Interviewer: The target is the bacterial ribonuclease VapC.

Its sequence is: MSDKYFLDTNIFVYSYDRSAKAKRSRAQELIESALQTHRGVISTQVLQEFLNVSTTKFAKRLTTHDSYRYLDSVLAPLCEVFPSVALYRSALELREETRYSFYDSLIIAAALHAGCTTLYSEDLRDGHNVRGLRIRDPFPGSV

The starting minibinder is: KFKFNTNLEDEEMEKQVEEILEYAKERVSPELLEEIKKFVEEEKDSPLFDHVLRIMLRKNGLVN

The predicted pose of the binder on its target:
Amino acid sequence: MSDKYFLDTNIFVYSYDRSAKAKRSRAQELIESALQTHRGVISTQVLQEFLNVSTTKFAKRLTTHDSYRYLDSVLAPLCEVFPSVALYRSALELREETRYSFYDSLIIAAALHAGCTTLYSEDLRDGHNVRGLRIRDPFPGSV
Amino acid sequence: KFKFNTNLEDEEMEKQVEEILEYAKERVSPELLEEIKKFVEEEKDSPLFDHVLRIMLRKNGLVN
């Protein structure tokens, strides 16, 4: 039984990005493994950020139909952490402790609240350990 | 189980889709086979096609 892990928004962004084949394949494997094993999770923040980026920022945007399908098939099943005052207090404490932005600290707070031991993120400091949560860049060319 | 690869070029993906449909034909209910065929027909141009198709196939025990 693998330890539990949290997936940051950019993993879903790369799963869509046909211009970065290696990152796309790795991201898709992580997401699909999370669905199959129930060990990888996200929060409503990751869900919201991906839906926003994929419908507004991509060169080839997701249609509304694609968005509904992905929400139902991928995002909702992985989503385990929901807004709460306790979560936001944790994010504020982590912001002071780590000096990351609020939204980055909210991702870390969500991962901790879900009981994750690993947070997969390209944008946060690889190898950084926050209260037992290891932040790791999942992409092979970055190691 | 069938080995389904993502990130293939269009021609290779089209061939793989034909192969998985044939593989599934004798292994799933007619209703599920039609669901997979409908997905392929409706979503083949989606940027998420291969990713979501593999998720569907894994969920139904057709791929690892």

Designer: All structures and effects here are computed rather than measured, with each outcome reflecting how a prediction rates the interface.

Interviewer: What does the first trial, E9W in the binder, do?

Designer: Computed binding goes down sharply. E9 sits in a binder loop and forms a salt bridge with target K21, and with tryptophan there the binder cannot be placed reliably. The mutation removes a charge and adds a bulky ring, and either could be responsible.

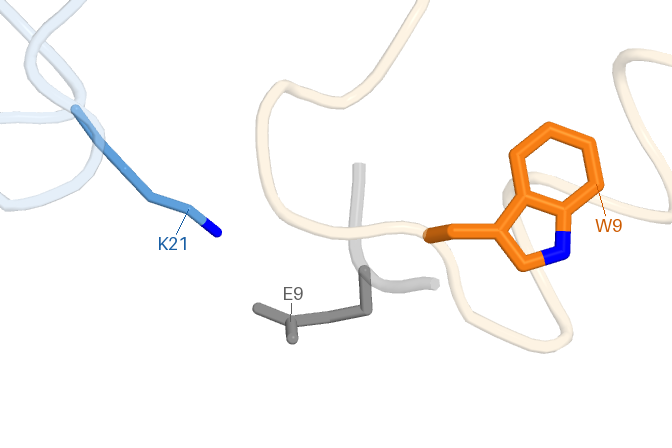
E9W laid onto the earlier design's pose near target K21, with the old side chain gray, the new one orange and target residues blue. Throughout, dashed lines are the polar contacts of just the one model drawn; the discussion ignores those that don't recur across predictions.

Interviewer: How about R27H together with E43F?

Designer: The pair comes out ahead in the prediction and becomes the parent sequence. Binder position 27, in helix 1, makes no consistent target contact either way. In helix 2, E43 hydrogen bonds to target H65 and pairs with R69, but lies near the like charge of D66. F43 rests against D66 and R69. Relief of that repulsion is a plausible cause, though neither mutation is tested alone.

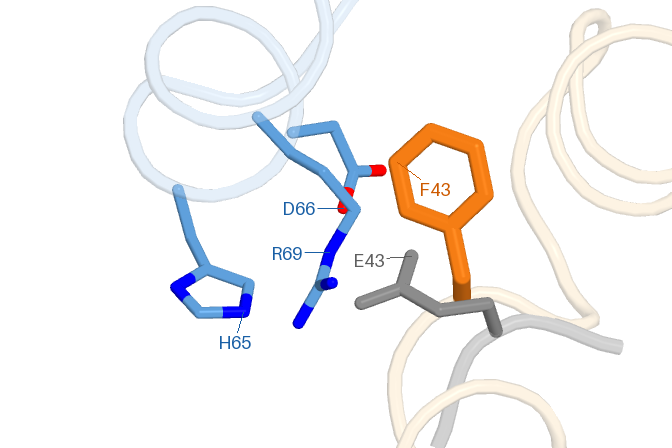
E43F beside target H65, D66 and R69.

Interviewer: What happens with R54A and I55A?

Designer: They give a large predicted loss. In binder helix 3, R54 forms a salt bridge with target E32, while I55 lies against target E32 and L35. Alanines remove both the charge and much of the hydrophobic surface, and the prediction no longer settles on a binding arrangement.

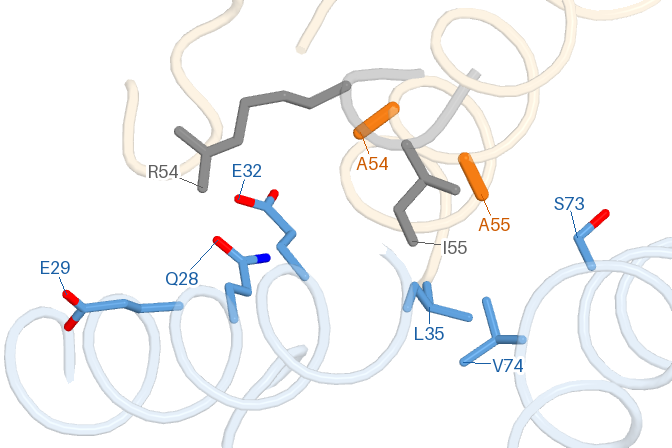
R54A and I55A with target Q28, E29, E32, L35, S73 and V74.

Interviewer: And N7D?

Designer: It is predicted to bind more weakly. The binder's loop residue N7 nestles against target K21 and R24, hydrogen bonding to R24 and the K21 backbone. Aspartate gains a salt bridge with R24 but loses K21. It has nearly the same shape without an amide to donate a hydrogen bond, which may matter more than the added charge.

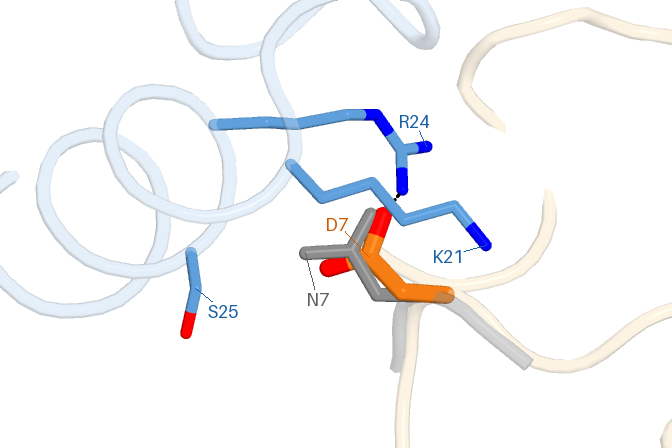
N7D near target K21, R24 and S25.

Interviewer: Where does I55L land?

Designer: Far behind the parent sequence in the prediction. Leucine touches target E32 and L35 just as isoleucine does, so the contacts don't explain the drop. The site may be sensitive to where the side chain branches.

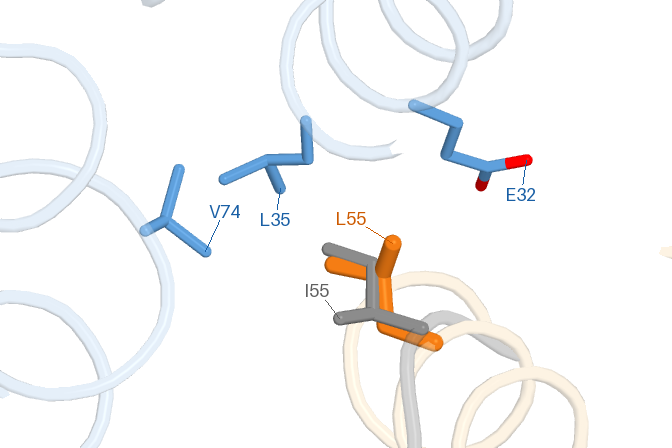
I55L with target E32, L35 and V74.

Interviewer: What about F39G, in helix 2?

Designer: Computed binding goes down. The binder's F39 ring lies against target R69, which glycine hardly reaches. An aromatic face suits arginine's long chain and flat charged group, so the lost surface probably matters. Glycine may also loosen the helix.

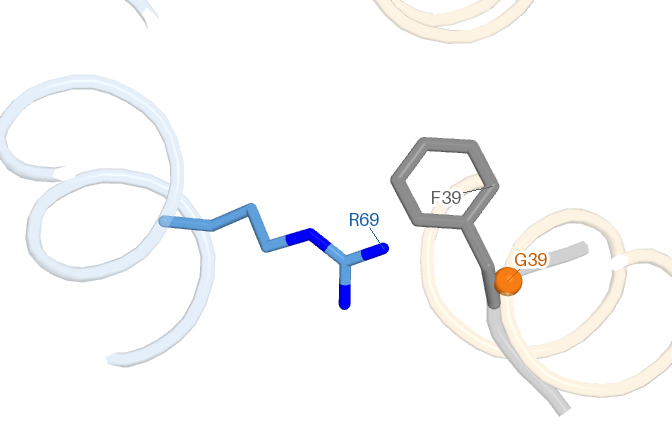
F39G beside target R69.

Interviewer: How do D45Q and R54K fare together?

Designer: They are predicted to be strongly deleterious. Binder loop position 45 keeps its backbone hydrogen bond to target K60, and K54 still pairs with target E32. Nearby, however, binder H51 loses its hydrogen bond to E32, and binder I55 loses touch with that same residue. This trial cannot divide the blame between the mutations.

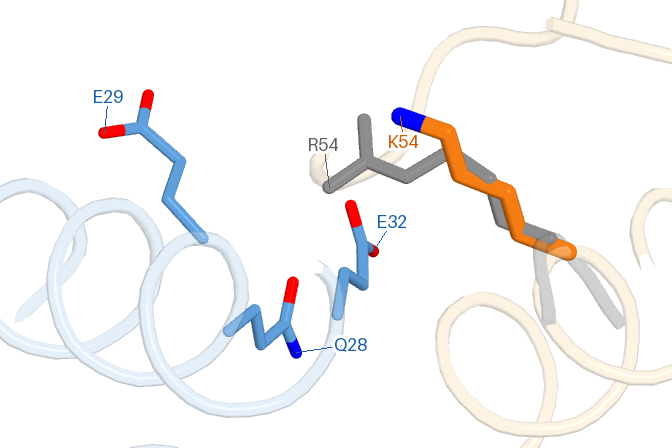
R54K, from the paired mutations, with target Q28, E29 and E32.

Interviewer: And R54K by itself?

Designer: That is also a large predicted loss, so D45Q isn't needed to produce one. Lysine keeps both the salt bridge and the close contact with target E32, leaving the result unexplained. Arginine's longer reach and broader charged group may offer better geometry in this parent sequence.

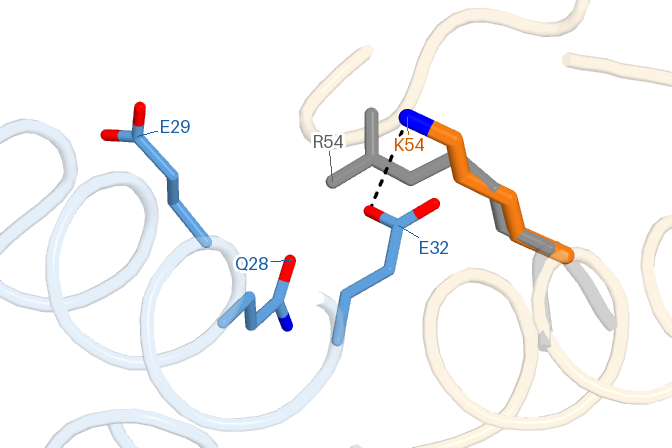
R54K alone, with target Q28, E29 and E32.

Interviewer: What comes of D45N with L48V?

Designer: Computed binding is about unchanged, and the parent sequence stays. Binder N45 retains the bond to target K60, as one might expect of a backbone interaction. In helix 3, V48 touches target Y16, L62 and Y70, as leucine does. This hydrophobic patch seems to accept a smaller side chain, although the two mutations could offset each other.

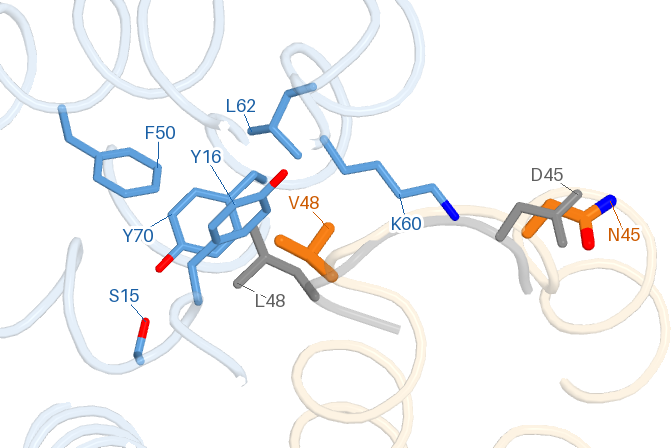
L48V and D45N among target S15, Y16, F50, K60, L62 and Y70.

Interviewer: What about F43N and P47W?

Designer: That variant comes out behind in the prediction. Binder N43 keeps contact with target R69 but gives up D66. In the loop, W47 retains proline's contacts with target Y16 and K60 and adds R18, while binder N7 loses its hold on target K21. The large ring may shift the binder, or the missing phenylalanine may be the cost.

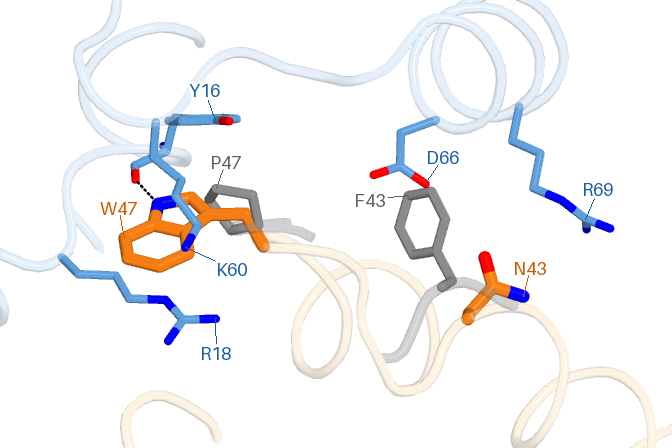
P47W and F43N with target Y16, R18, K60, D66 and R69.

Interviewer: How does N7H do?

Designer: Computed binding falls steeply. Asparagine's hydrogen bonds to target K21 and R24 give way to a complex too uncertain to interpret. Histidine can form hydrogen bonds too, so I suspect its ring is too large or presents them at unsuitable angles.

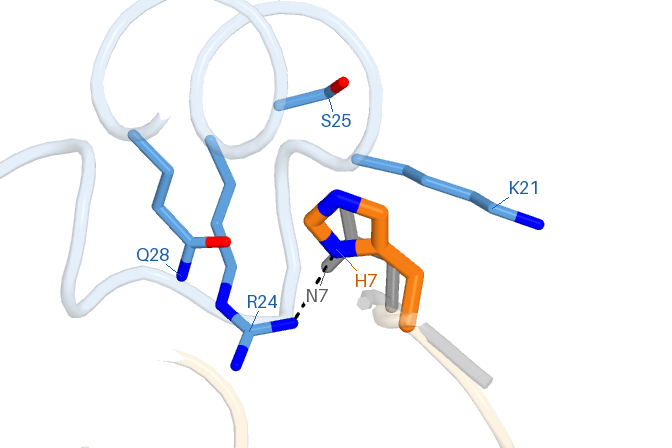
N7H near target K21, R24, S25 and Q28.

Interviewer: And N7L?

Designer: It is predicted to bind much more weakly. Leucine leans on target S25 and makes none of asparagine's contacts with K21 and R24. The two side chains are of broadly similar size, which suggests that this position needs polar atoms as well as a compact shape.

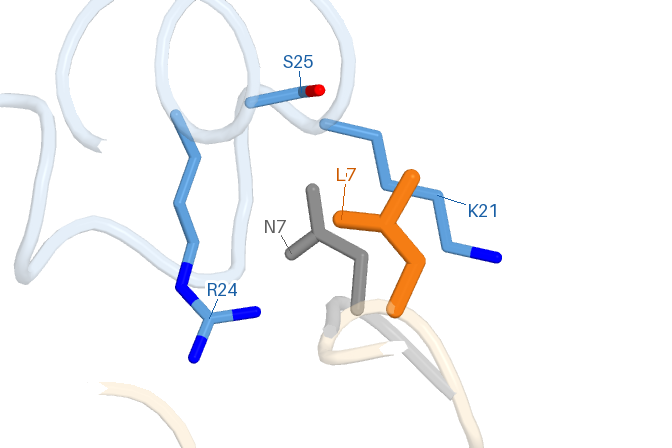
N7L near target K21, R24 and S25.

Interviewer: What does N7E do alongside I55W?

Designer: The combination brings a large predicted loss. Binder E7 only grazes target K21 and S25, and the neighboring E9 and D10 lose their salt bridges to target K21 and R18. Binder W55 keeps target L35 but trades E32 for Q36. Both new side chains may be too big for their sites, though their effects can't be separated.

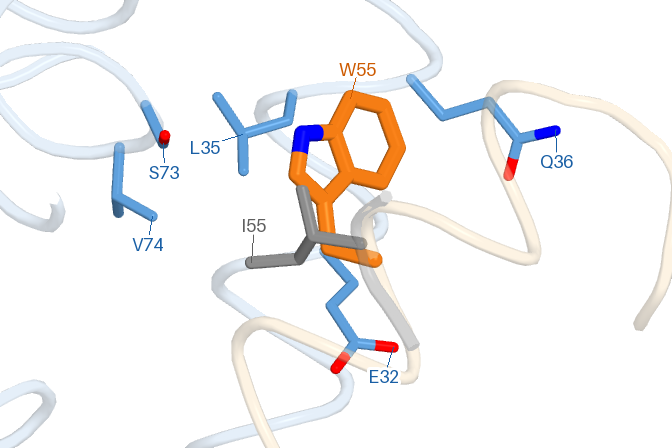
I55W with target E32, L35, Q36, S73 and V74.

Interviewer: What is the outcome for T6Y?

Designer: It falls far behind in the prediction. T6, in the binder loop, hydrogen bonds to target Q28, whereas tyrosine finds no lasting partner. Binder N7 also loses its hydrogen bonds to target K21 and R24, so the ring may be pushing the loop out of position.

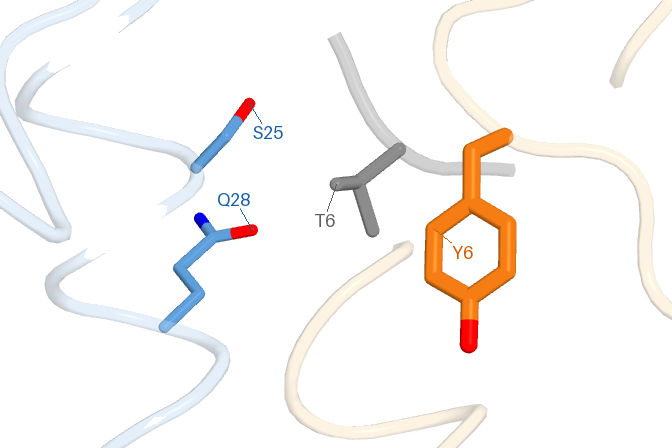
T6Y beside target S25 and Q28.

Interviewer: And R58K, in helix 3?

Designer: Computed binding goes up, and R58K joins R27H and E43F in the parent sequence. Lysine preserves the salt bridge with target E32 and adds contact with target Q36. Its slimmer tip may fit better along that target helix while supplying the same charge.

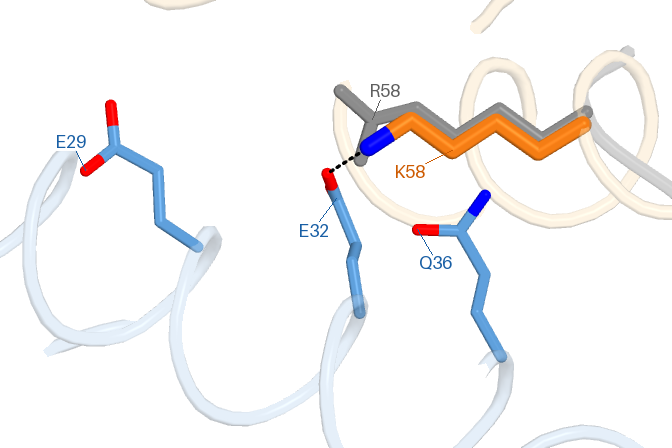
R58K with target E29, E32 and Q36.

Interviewer: How does L48I compare with that parent sequence?

Designer: It is predicted to be beneficial and is carried forward. Isoleucine keeps target Y16, L62 and Y70 and also reaches D66 and R69. Elsewhere, binder S46 gains a hydrogen bond to target D66, and binder E9 loses its salt bridge with target K21. Valine also branches next to the backbone but gives no predicted gain alongside D45N, so the fit may take both that branching and isoleucine's extra carbon.

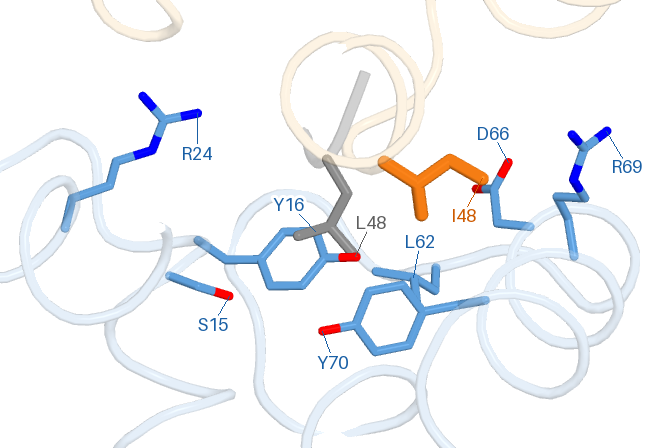
L48I among target S15, Y16, R24, L62, D66, R69 and Y70.

Interviewer: What about D50E with V52M, both in helix 3?

Designer: Computed binding goes down a long way. Binder D50 bridges to target R18 and R24, while E50 keeps only R24. Binder M52 retains valine's contact with target Y70 and extends to V74. Meanwhile, binder T6 loses its hydrogen bonds, and binder P47 comes away from target Y16. Either longer side chain could be nudging the binder out of place.

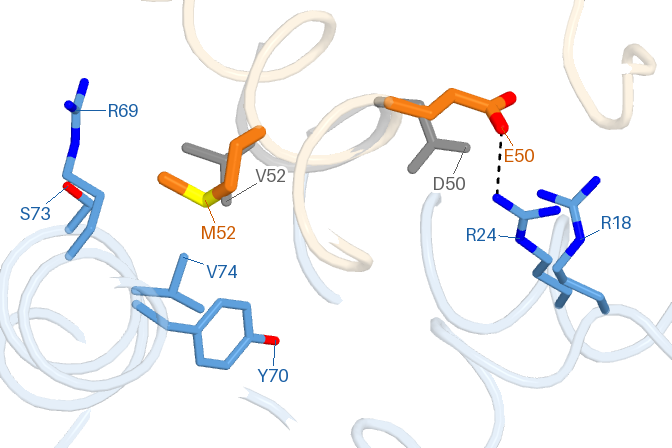
V52M and D50E with target R18, R24, R69, Y70, S73 and V74.

Interviewer: How do T6L and F39Y turn out?

Designer: Together they are predicted to be neutral, and neither is kept. Binder L6 replaces threonine's hydrogen bonds with a nonpolar contact on target Q28, and binder N7 picks up a hydrogen bond to Q28, perhaps compensating. Binder Y39 still lies against target R69, consistent with either aromatic ring serving there.

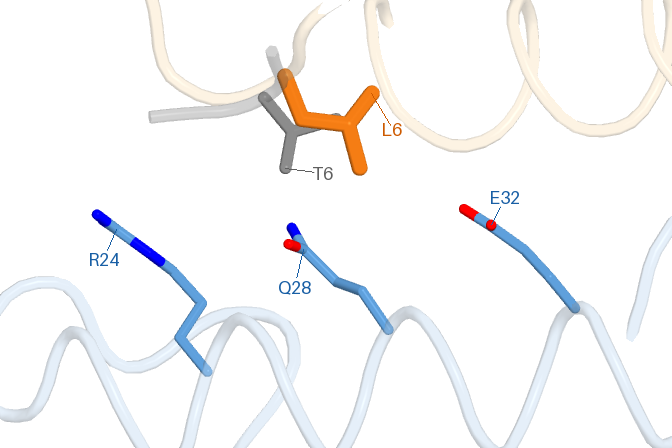
T6L near target R24, Q28 and E32.

Interviewer: What does R54K do in the current parent sequence?

Designer: It comes out about level in the prediction, so R54 stays. Lysine again pairs with target E32, while binder H51 loses its bond to the target Q28 backbone and binder K58 leaves target Q36. The same mutation gives a large predicted loss before R58K and L48I are present, so its cost appears to depend on the surrounding sequence. The contacts don't reveal which of those mutations makes the difference.

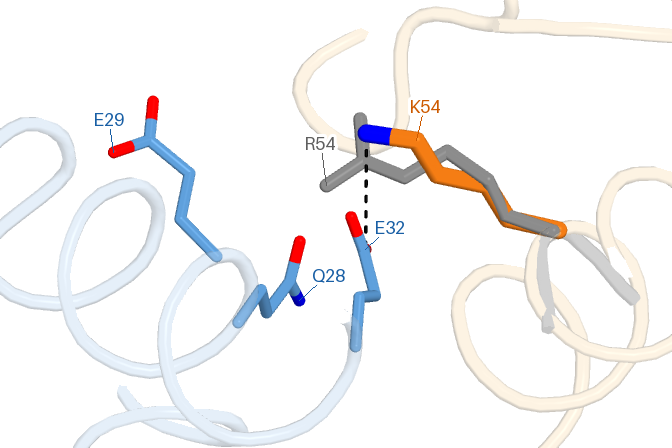
R54K in the parent sequence carrying R58K and L48I, with target Q28, E29 and E32.

Interviewer: Which design is best overall?

Designer: The one carrying R27H, E43F, L48I and R58K. It is predicted to bind much more tightly than the start, with a confidently modelled interface.

Its sequence is: KFKFNTNLEDEEMEKQVEEILEYAKEHVSPELLEEIKKFVEEFKDSPIFDHVLRIMLKKNGLVN

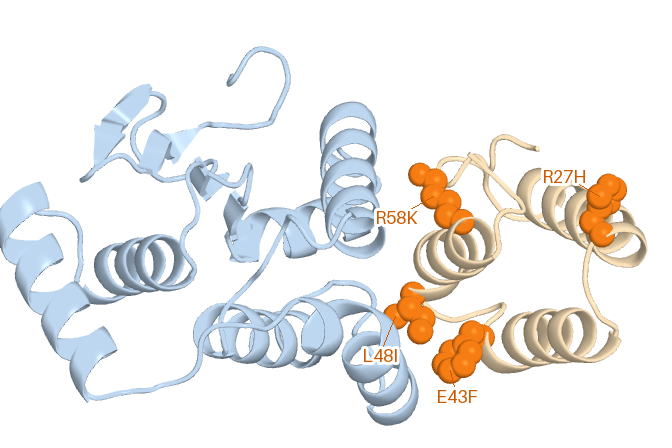
The whole final complex, with the target pale blue, the binder pale orange and side chains that differ from the start as orange spheres.

Interviewer: So what does this target want from a binder?

Designer: The predictions favor a closely fitted hydrophobic center on binder helix 3, with isoleucine at 48 against target Y16, L62 and Y70, V52 against target Y70, and isoleucine at 55 against target L35. Beside it, they favor an aromatic ring at binder position 39, and probably at 43, over target R69.

Around that center, the favored design matches charges. Binder D50 meets target R18 and R24, while binder H51, R54 and K58 converge on target E32. Lysine is preferred at 58, and arginine is the safer choice at 54. In the binder loops, the predictions favor the small neutral amide of N7 near target K21, R24 and S25, while position 45 works through its backbone and appears to accept asparagine.

They argue against bulky aromatics at binder positions 6 and 9, replacing N7, glycine at 39, leucine at 55, trimming 54 and 55 together, and lengthening 50 and 52 together. Even swapping leucine and isoleucine shifts computed binding here, so side chain shape deserves as much attention as chemical class.